# A nanobody against lactoylglutathione lyase

The starting design was a 121-residue nanobody that lay across several strands and loops of lactoylglutathione lyase.

Target sequence: MIDHLGISVSNVTQAKTFYTSALAPLGYSLIIEFDGTQPGGFIGAGYGVAPKPDFWIAQGKPQLPPVHVAFRATTRAEVAAFHAAALAAGGKDNGGPGLRPHYHPNYYGAFVLDADGNNIEAVCHAPE

Starting nanobody: QWQLVESGGGLVQAGGSLRLSCTASGFTISTFAMAWYRQTAGNEREWVAFIRSSGVPFYAKSVKGRFTISRDNAKNTVYLQMNSLKPEDTAVYYCATIEYSFMDFRSFYYWGQGTPVTVSS

Predicted structure:
Amino acid sequence: MIDHLGISVSNVTQAKTFYTSALAPLGYSLIIEFDGTQPGGFIGAGYGVAPKPDFWIAQGKPQLPPVHVAFRATTRAEVAAFHAAALAAGGKDNGGPGLRPHYHPNYYGAFVLDADGNNIEAVCHAPE
Amino acid sequence: QWQLVESGGGLVQAGGSLRLSCTASGFTISTFAMAWYRQTAGNEREWVAFIRSSGVPFYAKSVKGRFTISRDNAKNTVYLQMNSLKPEDTAVYYCATIEYSFMDFRSFYYWGQGTPVTVSS
């Protein structure tokens, strides 16, 4: 089980707009921000289910090649809502909500690229 | 040395209200997130409410609409206004300061000693 994850993004302001909207249907919220005024000069944000951030973005040089992160959704409706919210927030479509039976029969996923090309997925495994 | 002292707990009838206070000493809360947790005997602490240093509040589903967290940085104090209390709200209530580390993405909790709340039917 992953306790927390951090990625580097080229523009934290833009990434906050994207991730705040994209992750909200999955029950995530912006928990903590760093604006560079604190010791260390870090600029970034932590997302999660309050009070624990488990997904972090940091101002810096994006990973090359870009990373892939999949978030577990409870329902297929949440996967669809993630995809719609991520596109509305400026993400690039990388695979619409739907079954991927070549993974397994109930694999229901959606994929959106962030501004740095990171492949962000929501996936539901529960049968309907 | 850092201390958090909760107060305002007690016995109250269902439907009633209580206001909990948590006063910090040895540090200032202005840059910290603050939270309330509660615990019943034999169970893990349950998150109740969270307030960012900016003042943005968050609530557990079980208390949303009934409880309000607020902060007064000048008094170094955080509050939990508890309205429409139910017997299931009976617990020891703990205040916590939460420090987030950006270097290693960790959360550090500093706990008070707790204040008991009993809601009678």
């Amino acid at each position: 089980m992953i306790d927390h994850l951090g990625i580097s993004v080229s523009n934290v302001t833009q990434a906050k707009t994207f991730y705040t909207s994209a992750l909200a249907p999955l029950g995530y919220s912006l928990i903590i921000e760093f604006d560079g005024t604190q010791p260390g000069g870090f600029i970034g944000a932590g997302y999660g289910v309050a009070p624990k951030p488990d997904f972090w973005i940091a101002q810096g040089k994006p990973q090359l090649p870009p990373v892939h992160v999949a978030f577990r959704a409870t329902t297929r409706a949440e996967v669809a809502a993630f995809h719609a919210a991520a596109l509305a927030a400026g993400g690039k479509d990388n695979g619409g909500p739907g079954l991927r039976p070549h993974y397994h029969p109930n694999y229901y996923g959606a994929f959106v690229l962030d501004a740095d090309g990171n492949n962000i997925e929501a996936v539901c495994h529960a049968p309907e | 040395q850092w201390q958090l002292v909760e107060s305002g707990g007690g016995l109250v009838q269902a439907g009633g209200s209580l206001r909990l206070s948590c006063t910090a000493s040895g540090f200032t809360i202005s840059t910290f997130a603050m939270a309330w947790y509660r615990q019943t005997a034999g169970n893990e602490r349950e998150w109740v409410a969270f307030i960012r240093s900016s003042g943005v509040p968050f609530y557990a589903k079980s208390v949303k609409g009934r409880f309000t967290i607020s902060r007064d940085n000048a008094k170094n104090t955080v509050y939990l206004q508890m309205n429409s209390l139910k017997p299931e709200d009976t617990a020891v209530y703990y205040c916590a300061t939460i420090e987030y580390s950006f270097m290693d993405f960790r959360s550090f909790y500093y706990w008070g000693q707790g204040t008991p709340v009993t809601v009678s039917s």

Its framework and CDR2 covered the target's Ser29–Glu33 strand and Ala50–Pro53 loop, while CDR3 also reached an aromatic patch of target Phe34, Phe42 and Trp56. Numbering is sequential along each chain, and residues belong to the nanobody unless marked as the target's.

All structures were computed, and every verdict on binding came from a predicted score, with nothing measured. Each round modified the parent sequence, the best design up to that point.

## CDR3 on the aromatic patch

Round 1, I98T/F102L, was far inferior by the score. Ile98 had rested on target Pro51, and Phe102 against target Phe34 and Phe42. Both substitutions reduced nonpolar surface, a possible cause, but the variant could not be placed reliably.

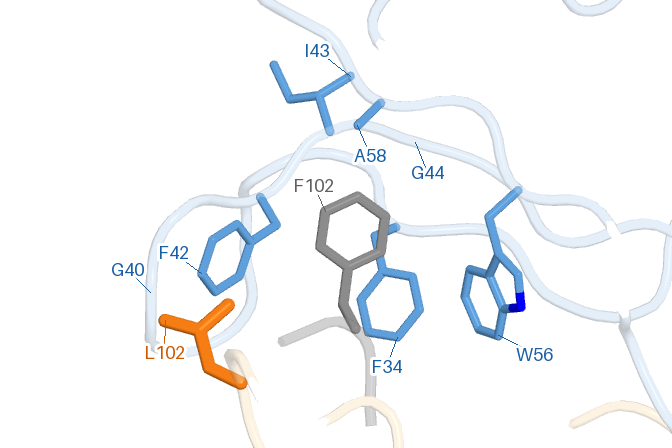
F102L is overlaid on the earlier pose near target Phe34, Phe42 and Trp56, with the old side chain gray, the new orange and the target blue. Each close-up shows one of several predicted models, with close polar atoms joined by dashes; a bond that most other predictions lack is treated as absent in the text.

In round 2, F102V/D104T/F105Y was superior by the score and became the parent sequence. Val102 still met target Phe34 and Phe42, and Tyr105 kept a ring against target His4, Gly6 and Trp56. Thr104 retained a hydrogen bond to target His4 through its backbone, and Tyr100 newly reached target Trp56. No single substitution could be credited.

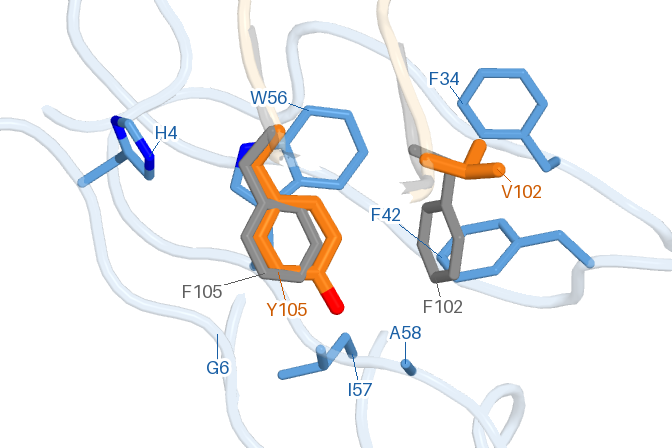
F105Y and F102V appear with target His4, Gly6, Phe34, Phe42 and Trp56.

Y105L/R106S, in round 3, was expected to hurt greatly. It removed both the ring lying against target Trp56 and an arginine that grazed target His4. No dependable binding arrangement emerged to show which loss mattered.

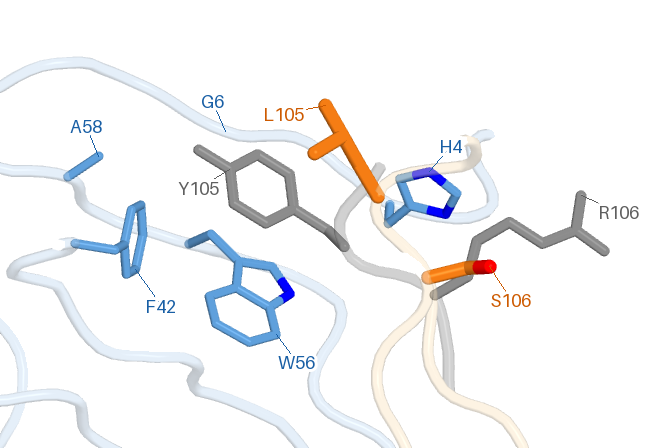
Y105L/R106S is laid onto the earlier pose beside target His4, Gly6 and Trp56.

## CDR2 and its flanking residues

Round 4 tried S53T, which was expected to help and was carried forward. Threonine added a methyl group to CDR2, but neither residue touched the target steadily, leaving the gain unexplained.

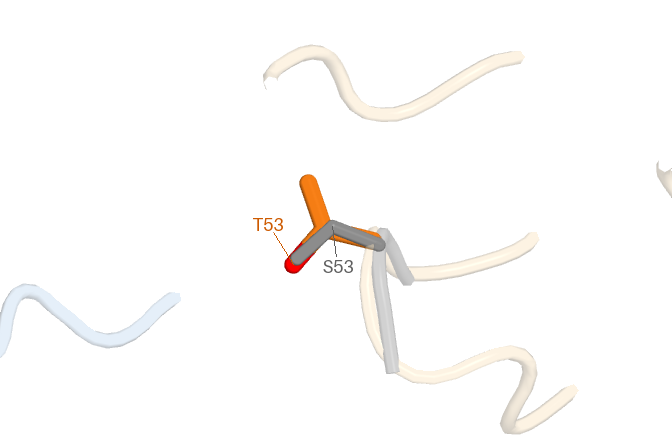
S53T is shown with no target residue close enough to draw.

Next door, S54T left the score essentially unchanged in round 5 and was not kept. Serine had no steady contact, and threonine only brushed target Glu33.

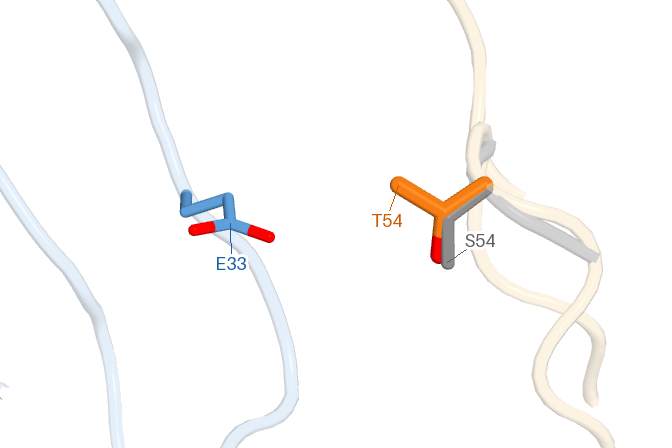
S54T appears beside target Glu33.

Round 6 combined R52W/F58L/T104L and was markedly inferior by the score. Arg52 had lain against target Leu30 and Ile31, hydrogen bonding to the former's backbone. Phe58 had covered target Ser29 and Ala50, and CDR3's Thr104 had bonded to target His4. Tryptophan may have suited arginine's polar role poorly, but an uncertain pose and three simultaneous changes left the cause open.

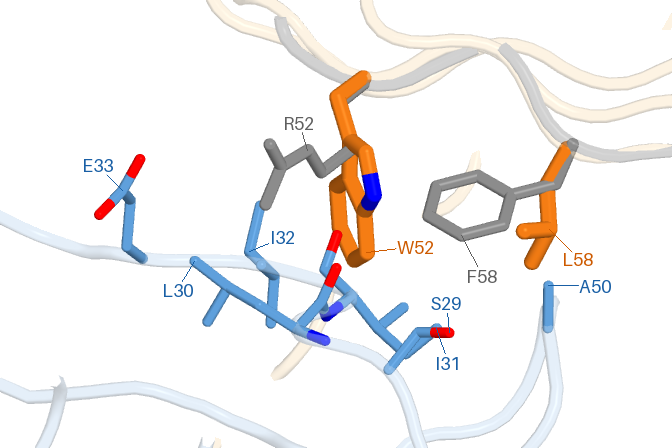
R52W and F58L are overlaid on the earlier pose near target Ser29, Leu30, Ile31 and Ala50.

## CDR1 and the margins of CDR3

The substitutions of round 7, M34V/S101R, were expected to hurt. Neither position, in CDR1 and CDR3 respectively, held the target steadily before or after. Arg52 regained a salt bridge to target Glu33 seen in the starting design, so the contacts did not explain the decline.

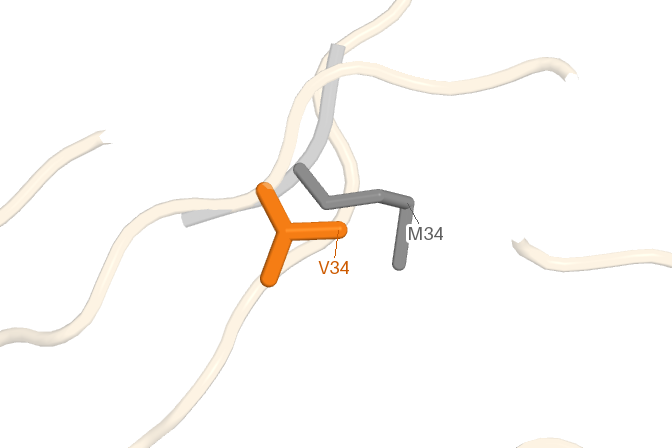
M34V is shown with no target residue in drawing range.

Round 8, I29L/M34V, was inferior by the score, although both CDR1 positions remained without steady target contacts. Because rounds 7 and 8 shared M34V, the shorter, branched valine may have disturbed the nanobody's internal packing, but it was never tested alone.

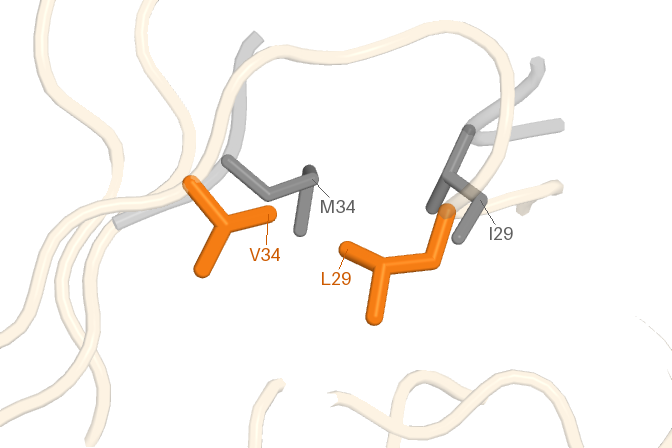
I29L/M34V is shown without any nearby target residue.

In round 9, S107T/F108D was expected to help and entered the parent sequence. In CDR3, Ser107 had grazed target Pro53, whereas Thr107 also brushed target Pro51 and Lys52. Position 108 had no steady partner either way. Elsewhere, Ile98 gained contact with target Pro51 and Tyr105 with target Phe42, while Arg52 traded packing against target Leu30 and Ile31 for the salt bridge. The benefit may therefore have come from reseating the loop.

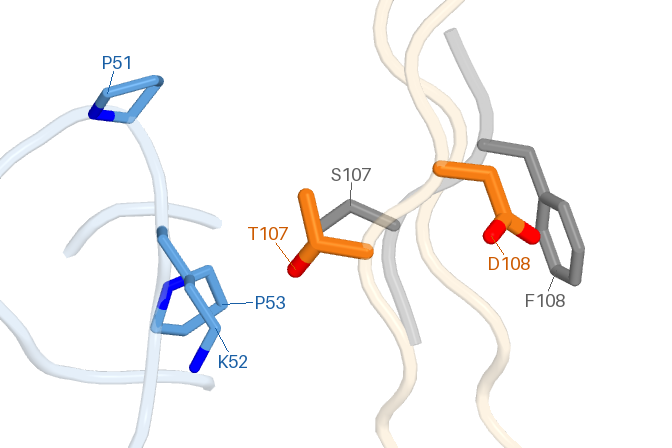
S107T/F108D appears with target Pro51, Lys52 and Pro53.

Round 10 introduced A33D in CDR1, and the variant was far inferior by the score. Neither side chain engaged the target steadily, yet the Arg52 salt bridge disappeared, Phe58 left target Ala50, and Tyr105 left target Phe42. New contacts, including a hydrogen bond from Arg52 to the target's Ile31 backbone, did not compensate. The added negative charge may have diverted Arg52.

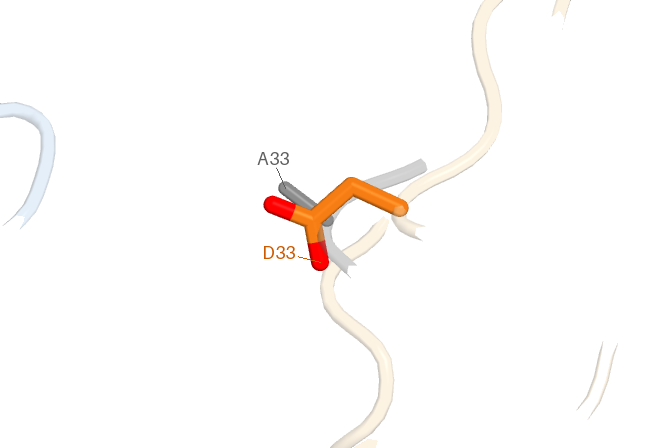
A33D is shown with no target residue near enough to include.

## The aromatic patch and the target's Pro51 loop

V102L, alone in round 11, was expected to hurt severely. Leucine kept valine's contacts with target Phe34 and Phe42 and added target Trp56 and Ala58. However, Thr104 lost its hydrogen bond and Tyr105 lost target Phe42. Since the larger phenylalanine had fitted here originally, leucine's shape, more than its size, may have displaced its CDR3 neighbours.

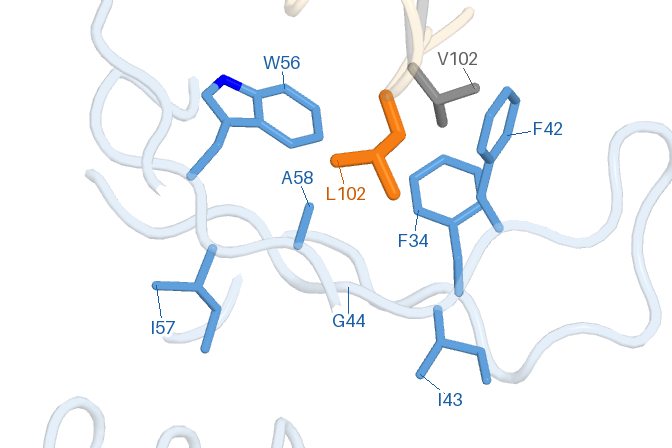
V102L appears among target Phe34, Phe42, Trp56 and Ala58.

Round 12, F50L/Y105L, came out about level by the score and was not adopted. In CDR2, Leu50 kept target Ile31 but lost target Ala50 and Pro51, while Leu105 merely grazed target His4. The nanobody shifted, breaking Tyr100's hydrogen bond to the target's Pro51 backbone and bringing Thr31 and Phe32 onto target Gln38. These CDR1 contacts may have offset the loss of two rings.

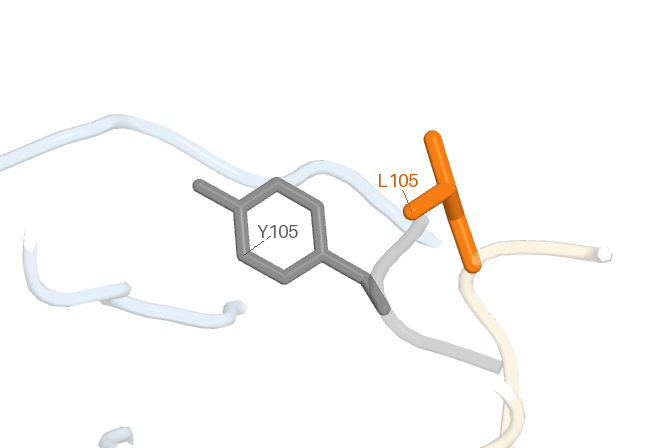
Y105L is shown with the old binder laid onto the new pose and no target residue in range.

With S54T/M103R, round 13 was superior by the score and supplied the new parent sequence. Neither the CDR2 nor the CDR3 position had a steady target contact before or after. S54T alone had been neutral in an earlier background, which pointed to Arg103 or the combination, though the contacts offered no mechanism.

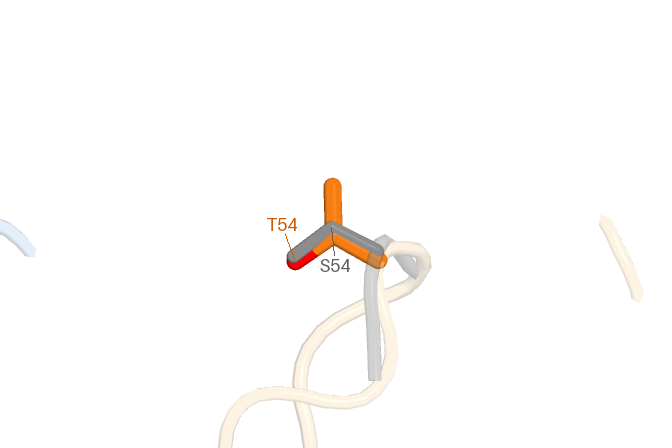
S54T is shown with no target residue close by.

## CDR1 and the base of CDR3

Round 14 repeated A33D on this parent sequence, and it was again expected to hurt greatly. Position 33 still lacked steady target contacts, but Phe50 lost target Ile31 and Phe58 lost target Ser29. The Arg52 salt bridge broke once more, supporting an indirect effect on CDR2.

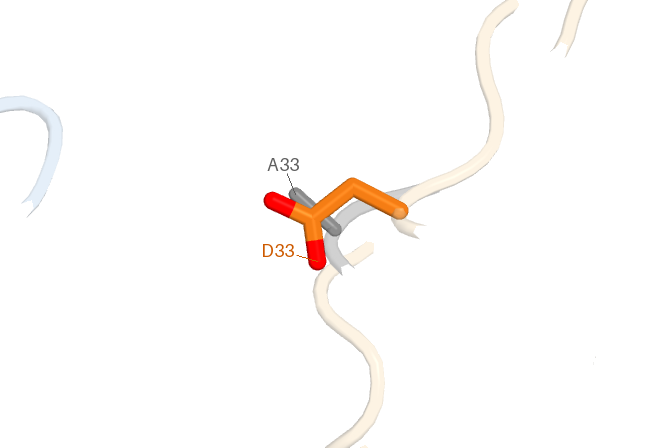
A33D appears without any target residue in drawing range.

Round 15 tested I98Y/Y109H, which was far inferior by the score. Ile98 had rested on target Pro51, but Tyr98 met target Ile32 instead, and His109 lost tyrosine's light touch on target Pro51 and Lys52. Tyr37 and Phe50 also left target Pro51, while CDR1 reached target Gln38. The bulkier residue 98 may have pried the nanobody off the proline, although the two substitutions were not separated.

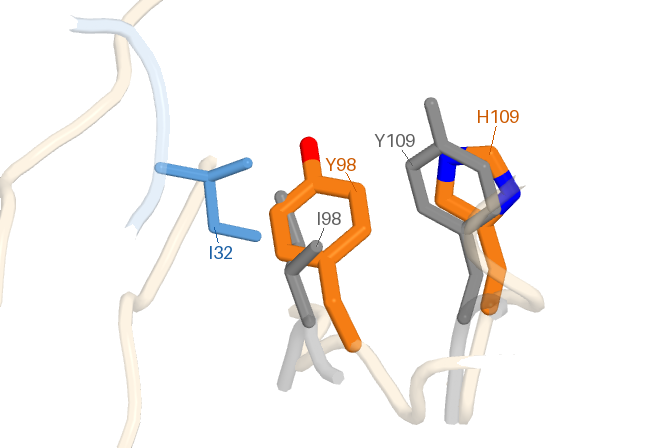
I98Y/Y109H appears near target Ile32, with the old binder laid onto the new pose.

## The whole interface

The best design came from round 13 and carried S53T/S54T/F102V/M103R/D104T/F105Y/S107T/F108D. It was far superior to the start by the score, and its interface was predicted with confidence.

Final nanobody: QWQLVESGGGLVQAGGSLRLSCTASGFTISTFAMAWYRQTAGNEREWVAFIRTTGVPFYAKSVKGRFTISRDNAKNTVYLQMNSLKPEDTAVYYCATIEYSVRTYRTDYYWGQGTPVTVSS

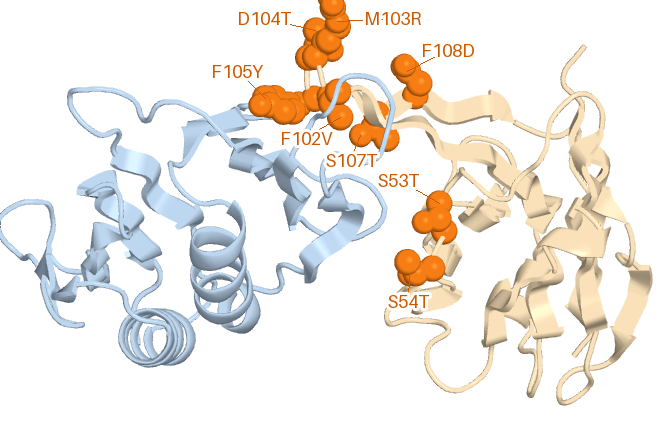
The final complex shows the target in pale blue, the nanobody in pale orange and the substituted side chains as orange spheres.

The predictions favored two largely nonpolar contact areas. In one, Tyr37, Trp47, Phe50 and Ile98 surrounded target Pro51, with Phe58 alongside. In the other, a compact valine at 102 and an aromatic ring at 105 met the target's aromatic patch. Tyr100 linked the two, hydrogen bonding to the target's Pro51 backbone. The other polar anchors were the positive Arg52 against target Glu33 and the backbone of residue 104 against target His4.

The predictions argued most clearly against aspartate at 33 and leucine at 102. Replacing Ile98 or Met34 was also disfavored, though these changes were tested only in combinations.